Target: Tyrosine specific protein phosphatases domain-containing protein, from Arthrobacter.
Target sequence: MASIDLDHLHRNGKHRSVPWDGAVNARDLGGVSPDIKAGRLYRMGRHEWLTDAGWQQAYDDGIRTVVDLRNPDERGRRETDPVLNTAVLDRFQVVNCPTEDQSDQEFMQLVGPYLNSPEYYRENLRRWPEKIAAVVRAVAESEGAVVVHCAAGRDRTGMVTAVLLALAGVDHEDIADDYALAVHGINEHHLAQEKPHETPKSPEELHEWVMHTRAHLLELLDGLDAEAYLRDAGLSQGELDAVRAKLTF
Starting binder, a minibinder of 65 residues: SWAILIYLMDRYQNGGDDDDDEILERIREILKEDEEAREQVREHLPRLAFTYGKEIVDILRKALE

In silico complex, binder last:
């Protein structure tokens, strides 16, 4: 088991964090490795956390497309979310591309305990290549910069970003480090909540969890040919080239 | 059933909507009425206790008493 240099991971996360007011677990994927351009693809937690100021900051950073990976019944403002000016989202193309279907009882029975971990990714990718293709196509077709998100910005977002970064040729260890940043980022959010719906982890628990999830993500990536997977899922070479051109120098 | 239980716990975990209390009550009802769901909880409890927050975990533990 290789040690993770937490100071290095933290410094890389700082360089890629975004100042969007209200945003949780938000980062530019640019700089995840030397070949990935800044200002093109971002990740975060659910978009309802952003304030009017946060959306303006995202717009100023070039965001024009928001890819929401959640099931439709998860979407919408909650009582604790900021109240937005009614026209704020009109400046963005918000695309809902669920990565899975939680009404599928066989899926939920197989992977239910593992939904907060890369452990479910292989089954998700096997069952719904067309849903993953829809996400990647949305990125390929997007104008401007793109932010992808789920609820926490950790697991469904982590699956999609892992596929996109693997397609872009990013070293698997760098992809796993980016996932680890999302684990830390959502844990920081839970620590700040009065009544968090997920129990914040202690530093020791979080370290063990990061090592556990890292191992599973690396195992997935070692067995994944992202280009072949996406082509079999129905993406054209032109769409794959568009994604690579958006993400890489 | 187990699938419905997991679905509800995930919604509580990722949600924060107006019906949080209703979700928790539905979870309690399933655990009271469905022995198979309780057996699945018992099998996976250490993982579930690590995954979910205090409200869910307290309900799960109580259901196994």
């Amino acid at each position: 088991m290789a040690s993770i240099d937490l100071d290095h991971l933290h410094r890389n996360g700082k360089h890629r964090s975004v100042p969007w007011d209200g945003a949780v677990n938000a980062r530019d994927l640019g700089g995840v490795s030397p070949d990935i351009k800044a200002g093109r693809l971002y990740r975060m937690g659910r978009h309802e956390w952003l304030t009017d100021a946060g959306w303006q900051q995202a717009y100023d950073d070039g965001i024009r497309t928001v890819v929401d990976l959640r099931n439709p019944d998860e979407r919408g403002r909650r009582e604790t979310d900021p109240v937005l000016n009614t026209a704020v989202l009109d400046r963005f193309q918000v695309v809902n591309c669920p990565t899975e279907d939680q009404s599928d009882q066989e899926f939920m029975q197989l992977v239910g305990p593992y939904l907060n971990s890369p452990e479910y990714y292989r089954e998700n990718l096997r069952r719904w290549p067309e849903k993953i293709a829809a996400v990647v196509r949305a990125v390929a077709e997007s104008e401007g910069a793109v932010v992808v998100h789920c609820a926490a910005g950790r697991d469904r977002t982590g699956m999609v970003t892992a596929v996109l970064l693997a397609l872009a040729g990013v070293d698997h260890e760098d992809i796993a480090d980016d996932y680890a940043l999302a684990v830390h980022g959502i844990n920081e959010h839970h620590l700040a909540q009065e009544k968090p719906h997920e129990t914040p982890k202690s530093p020791e628990e979080l370290h063990e969890w990061v090592m556990h999830t890292r191992a599973h993500l690396l195992e997935l990536l070692d067995g994944l040919d992202a280009e072949a997977y996406l082509r079999d899922a129905g993406l054209s070479q032109g769409e794959l080239d568009a994604v690579r051109a958006k993400l890489t120098f | 059933s187990w699938a419905i239980l997991i679905y509800l716990m995930d919604r509580y975990q990722n949600g924060g909507d107006d019906d949080d209390d209703e979700i928790l009550e539905r979870i309690r009802e399933i655990l009271k009425e469905d022995e198979e769901a309780r057996e699945q909880v018992r099998e996976h409890l250490p993982r579930l206790a690590f995954t979910y927050g205090k409200e869910i975990v307290d309900i799960l533990r109580k259901a196994l008493e």
Every structure and outcome below is a computer prediction, inferred from modelled interfaces; none has been measured.

Step 1 makes one mutation, N14→Y, and the result is inferior by the score, so the template stays as it is. Residue 14 sits near the end of the binder's first helix, where N14 lies against A151 in a target loop. Y14 keeps that neighbour and adds a hydrogen bond from its backbone to the target's R78. Nearby, the binder's Q13 also gains contact with H197. Nothing visible is lost, so the contacts don't explain the drop.

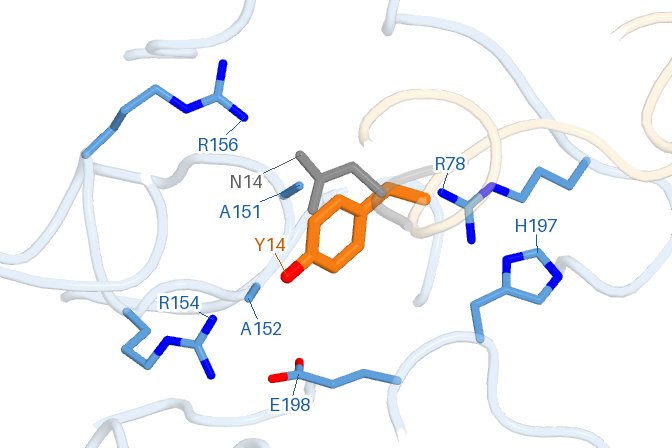
N14→Y in close-up, with the old side chain gray, the new one orange and target residues including R78, A151 and H197 in blue. In every panel, a dashed line is a polar contact in that particular model; the discussion ignores those that don't recur across predictions.

Step 2 combines D10→S + R11→E on the same helix. By the score this pair is inferior to the template, which is kept. D10 hydrogen-bonds to the target's Q102 and touches L115, while S10 is short and hardly reaches Q102. R11 forms a salt bridge with the target's D73, leans on E74 and also bonds to Q102; E11 instead brings a negative charge close to D73. Losing an attraction and gaining a repulsion probably hurts, though the pair doesn't show how much each mutation contributes.

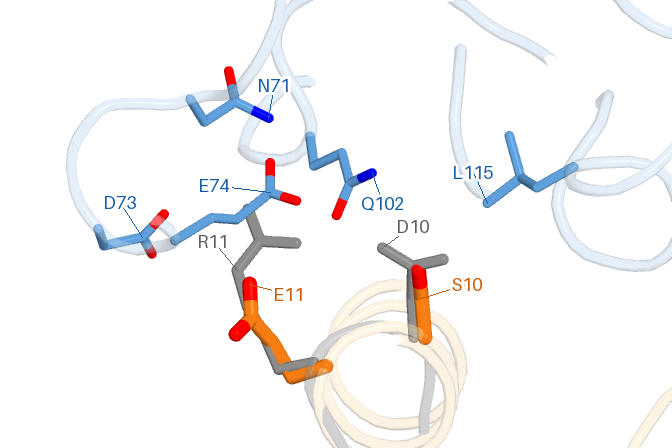
D10→S and R11→E in close-up, with the target's D73, E74, Q102 and L115.

Step 3 joins W2→F + D20→K. The pair is superior by the score and becomes the new template, carrying F2 and K20 forward. At the start of helix 1, F2 rests against the same two target residues as W2 did, Q109 and P113, so a smaller aromatic ring still serves there. At the start of helix 2, D20 hydrogen-bonds to the target's H197, whereas K20 comes near the positive R78, which looks unfavorable on its own. The binder's A3 newly meets M108, and Q13 exchanges its E198 contacts for bonds to R78 and H197. These shifts don't clearly account for the gain, and the two mutations are not separated.

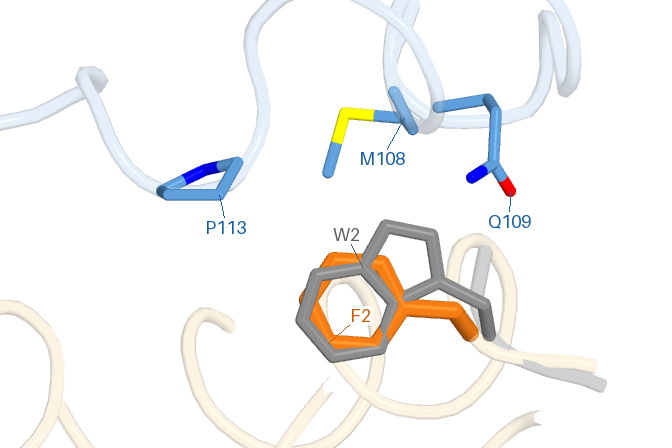
W2→F in close-up, with the target's M108, Q109 and P113.

Step 4 tries I6→M + Y52→F. Again the score is superior, and M6 and F52 join the template. Residue 6 is on the inward side of helix 1: I6 touches the target's M108 and G112, while M6 touches G112 and P113. The longer, flexible methionine may suit this nonpolar patch. Residue 52 is in the loop after helix 3, and its hydrogen bond to the target's T199 comes from the backbone, so it survives the loss of the tyrosine hydroxyl. Which mutation brings the gain is not resolved.

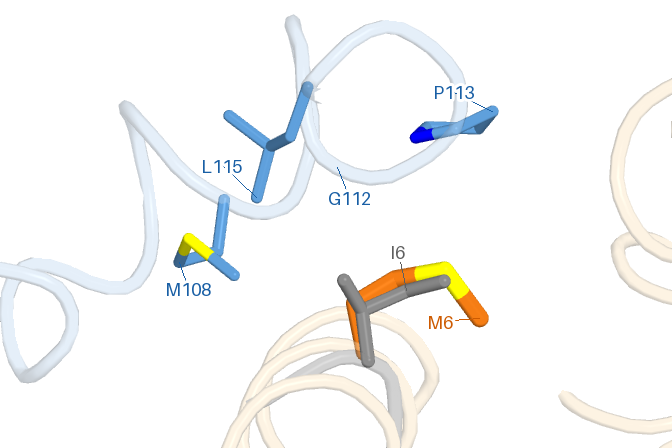
I6→M in close-up, with the target's M108, G112, P113 and L115.

Step 5 changes a single residue, F50→L, and falls far below the template by the score; F50 stays. This position lies near the end of helix 3, where F50 covers the target's K201 and W209 and its backbone bonds to K201. L50 loses all of that, and its backbone bonds to N116 instead. The likely reason is that leucine is smaller and lacks the aromatic ring that lay beside W209.

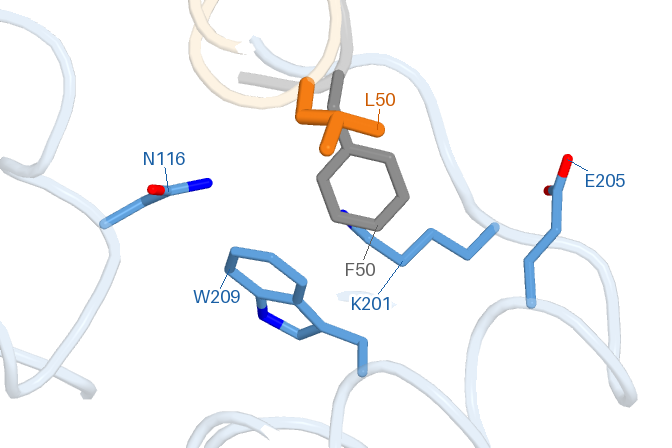
F50→L in close-up, with the target's N116, K201, E205 and W209.

Step 6 pairs S1→P + Q13→G. The score is about level with the template's, and neither mutation is kept. S1, at the very start of the chain, has only a faint contact with the target's Q105, and P1 has none that lasts. Q13's backbone bonds to R78; G13 has only weak contact with R78 and H197. Meanwhile the binder's R11 picks up a salt bridge with E74 and a bond to Q102, while Q40 loses its bond to Q109. Such gains and losses may offset one another.

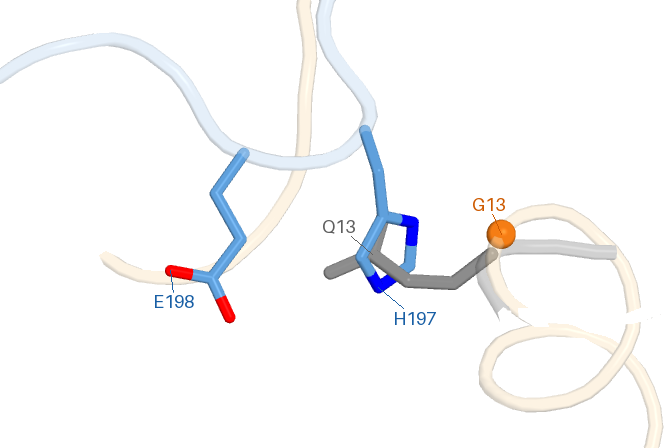
Q13→G in close-up, with the target's H197 and E198.

Step 7 brings Y7→S + Q13→H, both on helix 1. It comes out roughly equal to the template by the score, which is not enough to replace it. Y7 hydrogen-bonds to the target's D73 and lies over Q102. S7 gives up D73, but its side chain bonds to the backbone of Q102. H13 trades the backbone bond to R78 for a side-chain bond to the backbone of H197, plus contact with E198. New polar contacts may make up for the lost ones.

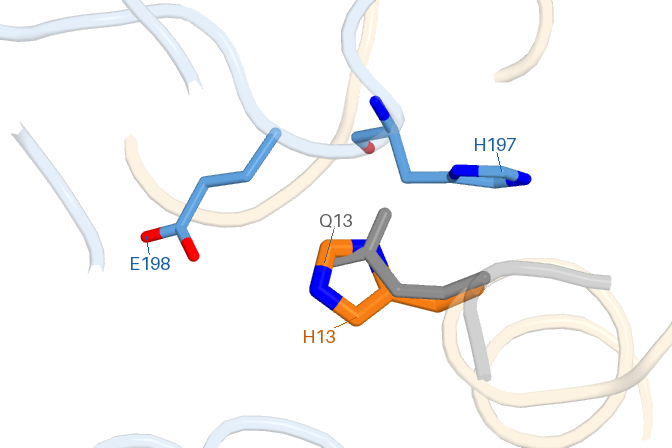
Q13→H in close-up, with the target's H197 and E198.

Step 8 applies M6→I + G15→M, and by the score the design is far inferior; the template keeps M6 and G15. I6 returns to M108 and G112 and leaves P113. G15, in the loop after helix 1, bonds through its backbone to the target's R78, and M15 has no lasting contact at all. N14 also loses A151, and D17 loses R78. The large side chain at 15 may disturb this turn, but the pair leaves the blame shared.

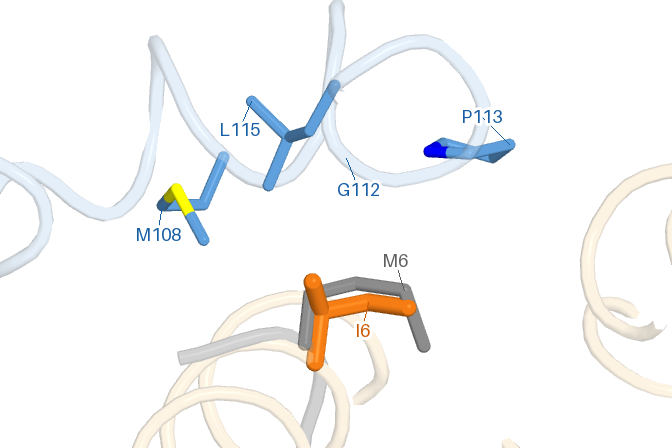
M6→I in close-up, with the target's M108, G112, P113 and L115.

Step 9 places two tyrosines on helix 3, H44→Y + R47→Y. The score is far inferior, and the template is unchanged. Y44 keeps P113 and adds Y114. R47 touches the target's P113, Y114 and W209 and forms a salt bridge with E119; Y47 still meets Y114 and W209 but has no charge to offer E119. That missing salt bridge is the likeliest cost, although H44→Y is not tested apart from it.

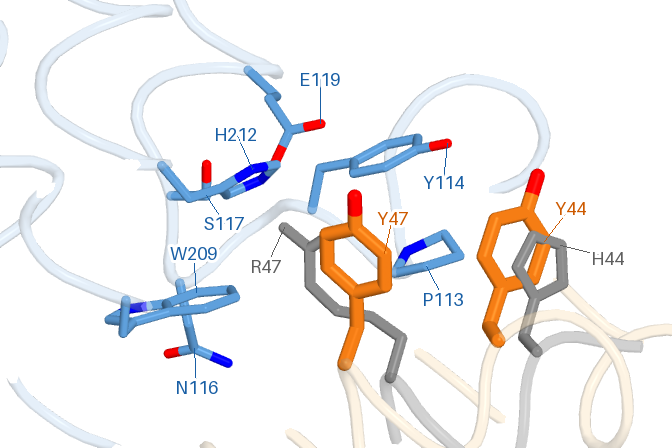
H44→Y and R47→Y in close-up, with target residues including P113, Y114, E119 and W209.

Step 10 is D10→Q alone. It is superior by the score, and Q10 enters the template. D10 bonds to the target's Q102 but sits close to the negative E74. Q10 still lies against Q102, reaches L115 as well, and carries no charge, so relief from repulsion is a reasonable explanation. S10, in step 2, was also uncharged but too short to keep these contacts, and it came with R11→E.

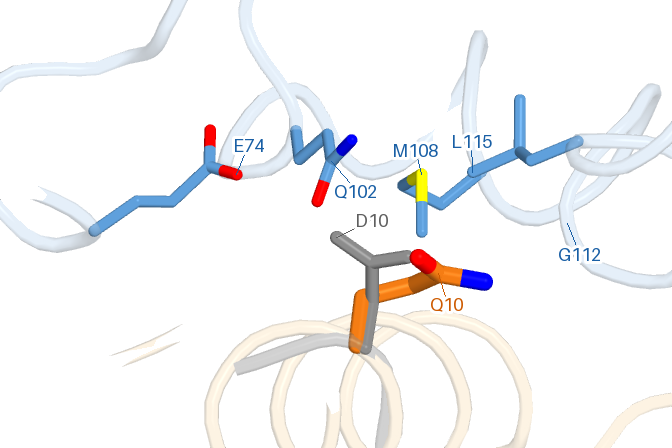
D10→Q in close-up, with the target's E74, Q102, M108, G112 and L115.

Step 11 sets A3→G + N14→M on helix 1. The outcome is inferior by the score, and the template stands. A3 nestles among the target's Q105, M108 and Q109; G3, with no side chain, keeps only a backbone bond to Q109. M14 holds on to A151 and the backbone bond to R78 but loses E74. G15 also loses its bond to R78. Less nonpolar contact at position 3 may contribute, but the pair can't settle it.

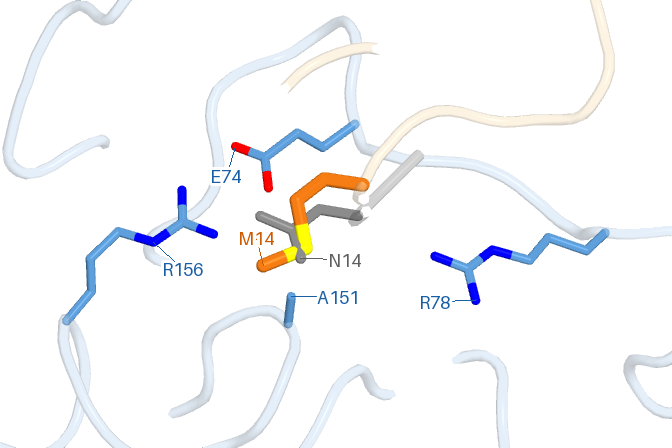
N14→M in close-up, with the target's E74, R78, A151 and R156.

Step 12 tests A3→Y + F50→L, which is inferior to the template by the score, so both residues revert. Y3 touches the same three target residues as A3, but the neighbouring I4 loses Q105. L50 keeps W209 this time and loses K201. The shrinking of residue 50 is a plausible cause, given step 5, though Y3 may add to the harm.

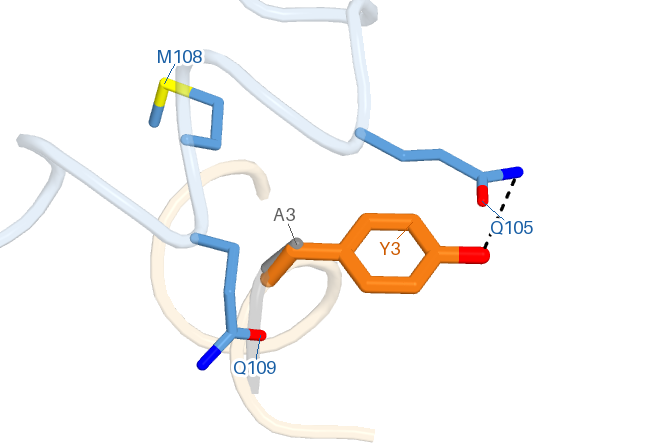
A3→Y in close-up, with the target's Q105, M108 and Q109.

Step 13 makes the small change A49→V on helix 3. By the score it is on a par with the template, and A49 remains. A49 has only slight contact with the target's T199, and V49 has none that lasts. A position this far from the target would be expected to matter little.

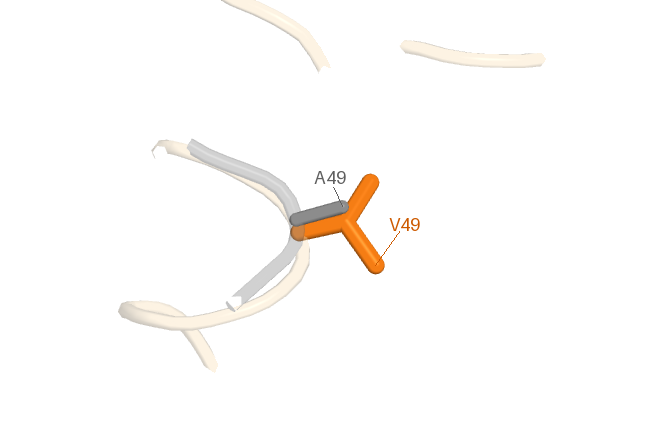
A49→V in close-up, where no target residue is close enough to be drawn.

Step 14 unites A3→G + F50→D. This too is inferior by the score, and the template holds. G3 again keeps only its backbone bond to Q109. D50 gains a salt bridge with the target's K201 but loses W209, and N14 loses A151. The new charge pair evidently doesn't make up for everything lost, which may include the aromatic contact at 50.

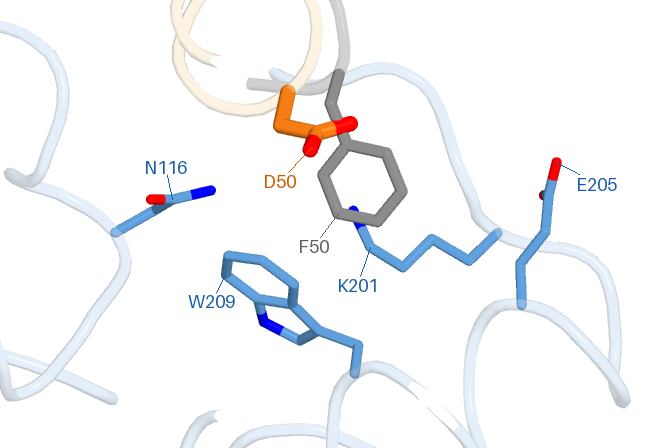
F50→D in close-up, with the target's N116, K201, E205 and W209.

Step 15 swaps two polar residues of helix 3 for nonpolar ones, Q40→L + R47→M. The design is far inferior by the score, and the template is retained. L40 loses the hydrogen bond to the target's Q109. M47 still touches P113, Y114 and W209, but the salt bridge with E119 is gone, as it was with Y47. Loss of that charge pair is again the likely main cost, with Q40→L a possible partner.

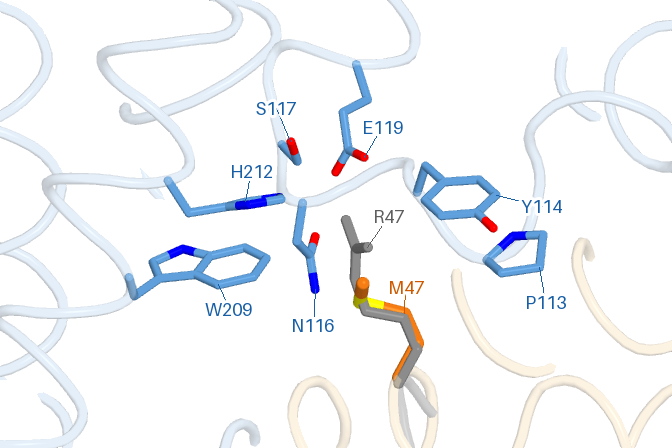
R47→M in close-up, with target residues including P113, Y114, E119 and W209.

The best design is therefore the template from step 10, with W2→F, I6→M, D10→Q, D20→K and Y52→F, and it is far superior to the starting binder by the score.
Final binder: SFAILMYLMQRYQNGGDDDKDEILERIREILKEDEEAREQVREHLPRLAFTFGKEIVDILRKALE

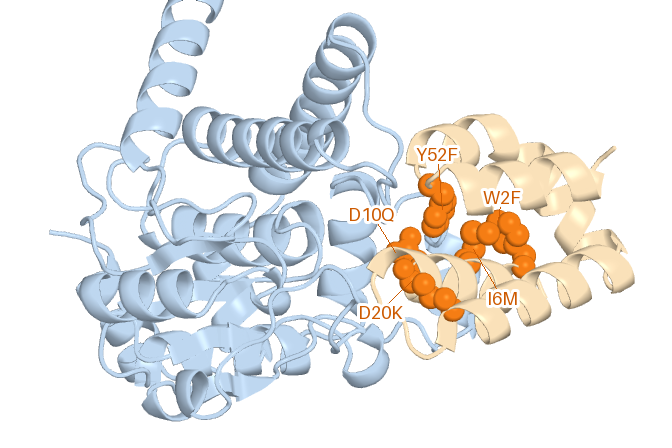
The whole final complex, with the target pale blue, the binder pale orange and the side chains that differ from the start shown as orange spheres.

The predictions favor a binder that meets this target with helix 1 and helix 3. Position 50 has the clearest need: a large aromatic F beside K201 and W209, since neither L nor D is predicted to replace it. Position 47 favors a positive R that touches P113, Y114 and W209 while pairing with E119; Y and M both fail there, though always with a second mutation. Near the acidic D73 and E74, position 10 favors a neutral polar side chain long enough to reach Q102 and L115, and R11 is best left positive.

Along the patch formed by M108, Q109, G112 and P113, F2 and M6 appear in the best design, but each arrived with a partner, so their own value is uncertain. A3 seems a good fit, with G and Y both losing in pairs. N14 is best kept, as Y alone lowers the score and M does so in a pair. Positions 13 and 49 look tolerant. What to avoid is negative charge facing D73 and E74, loss of the positive charge opposite E119, and a shrunken or charged residue at 50.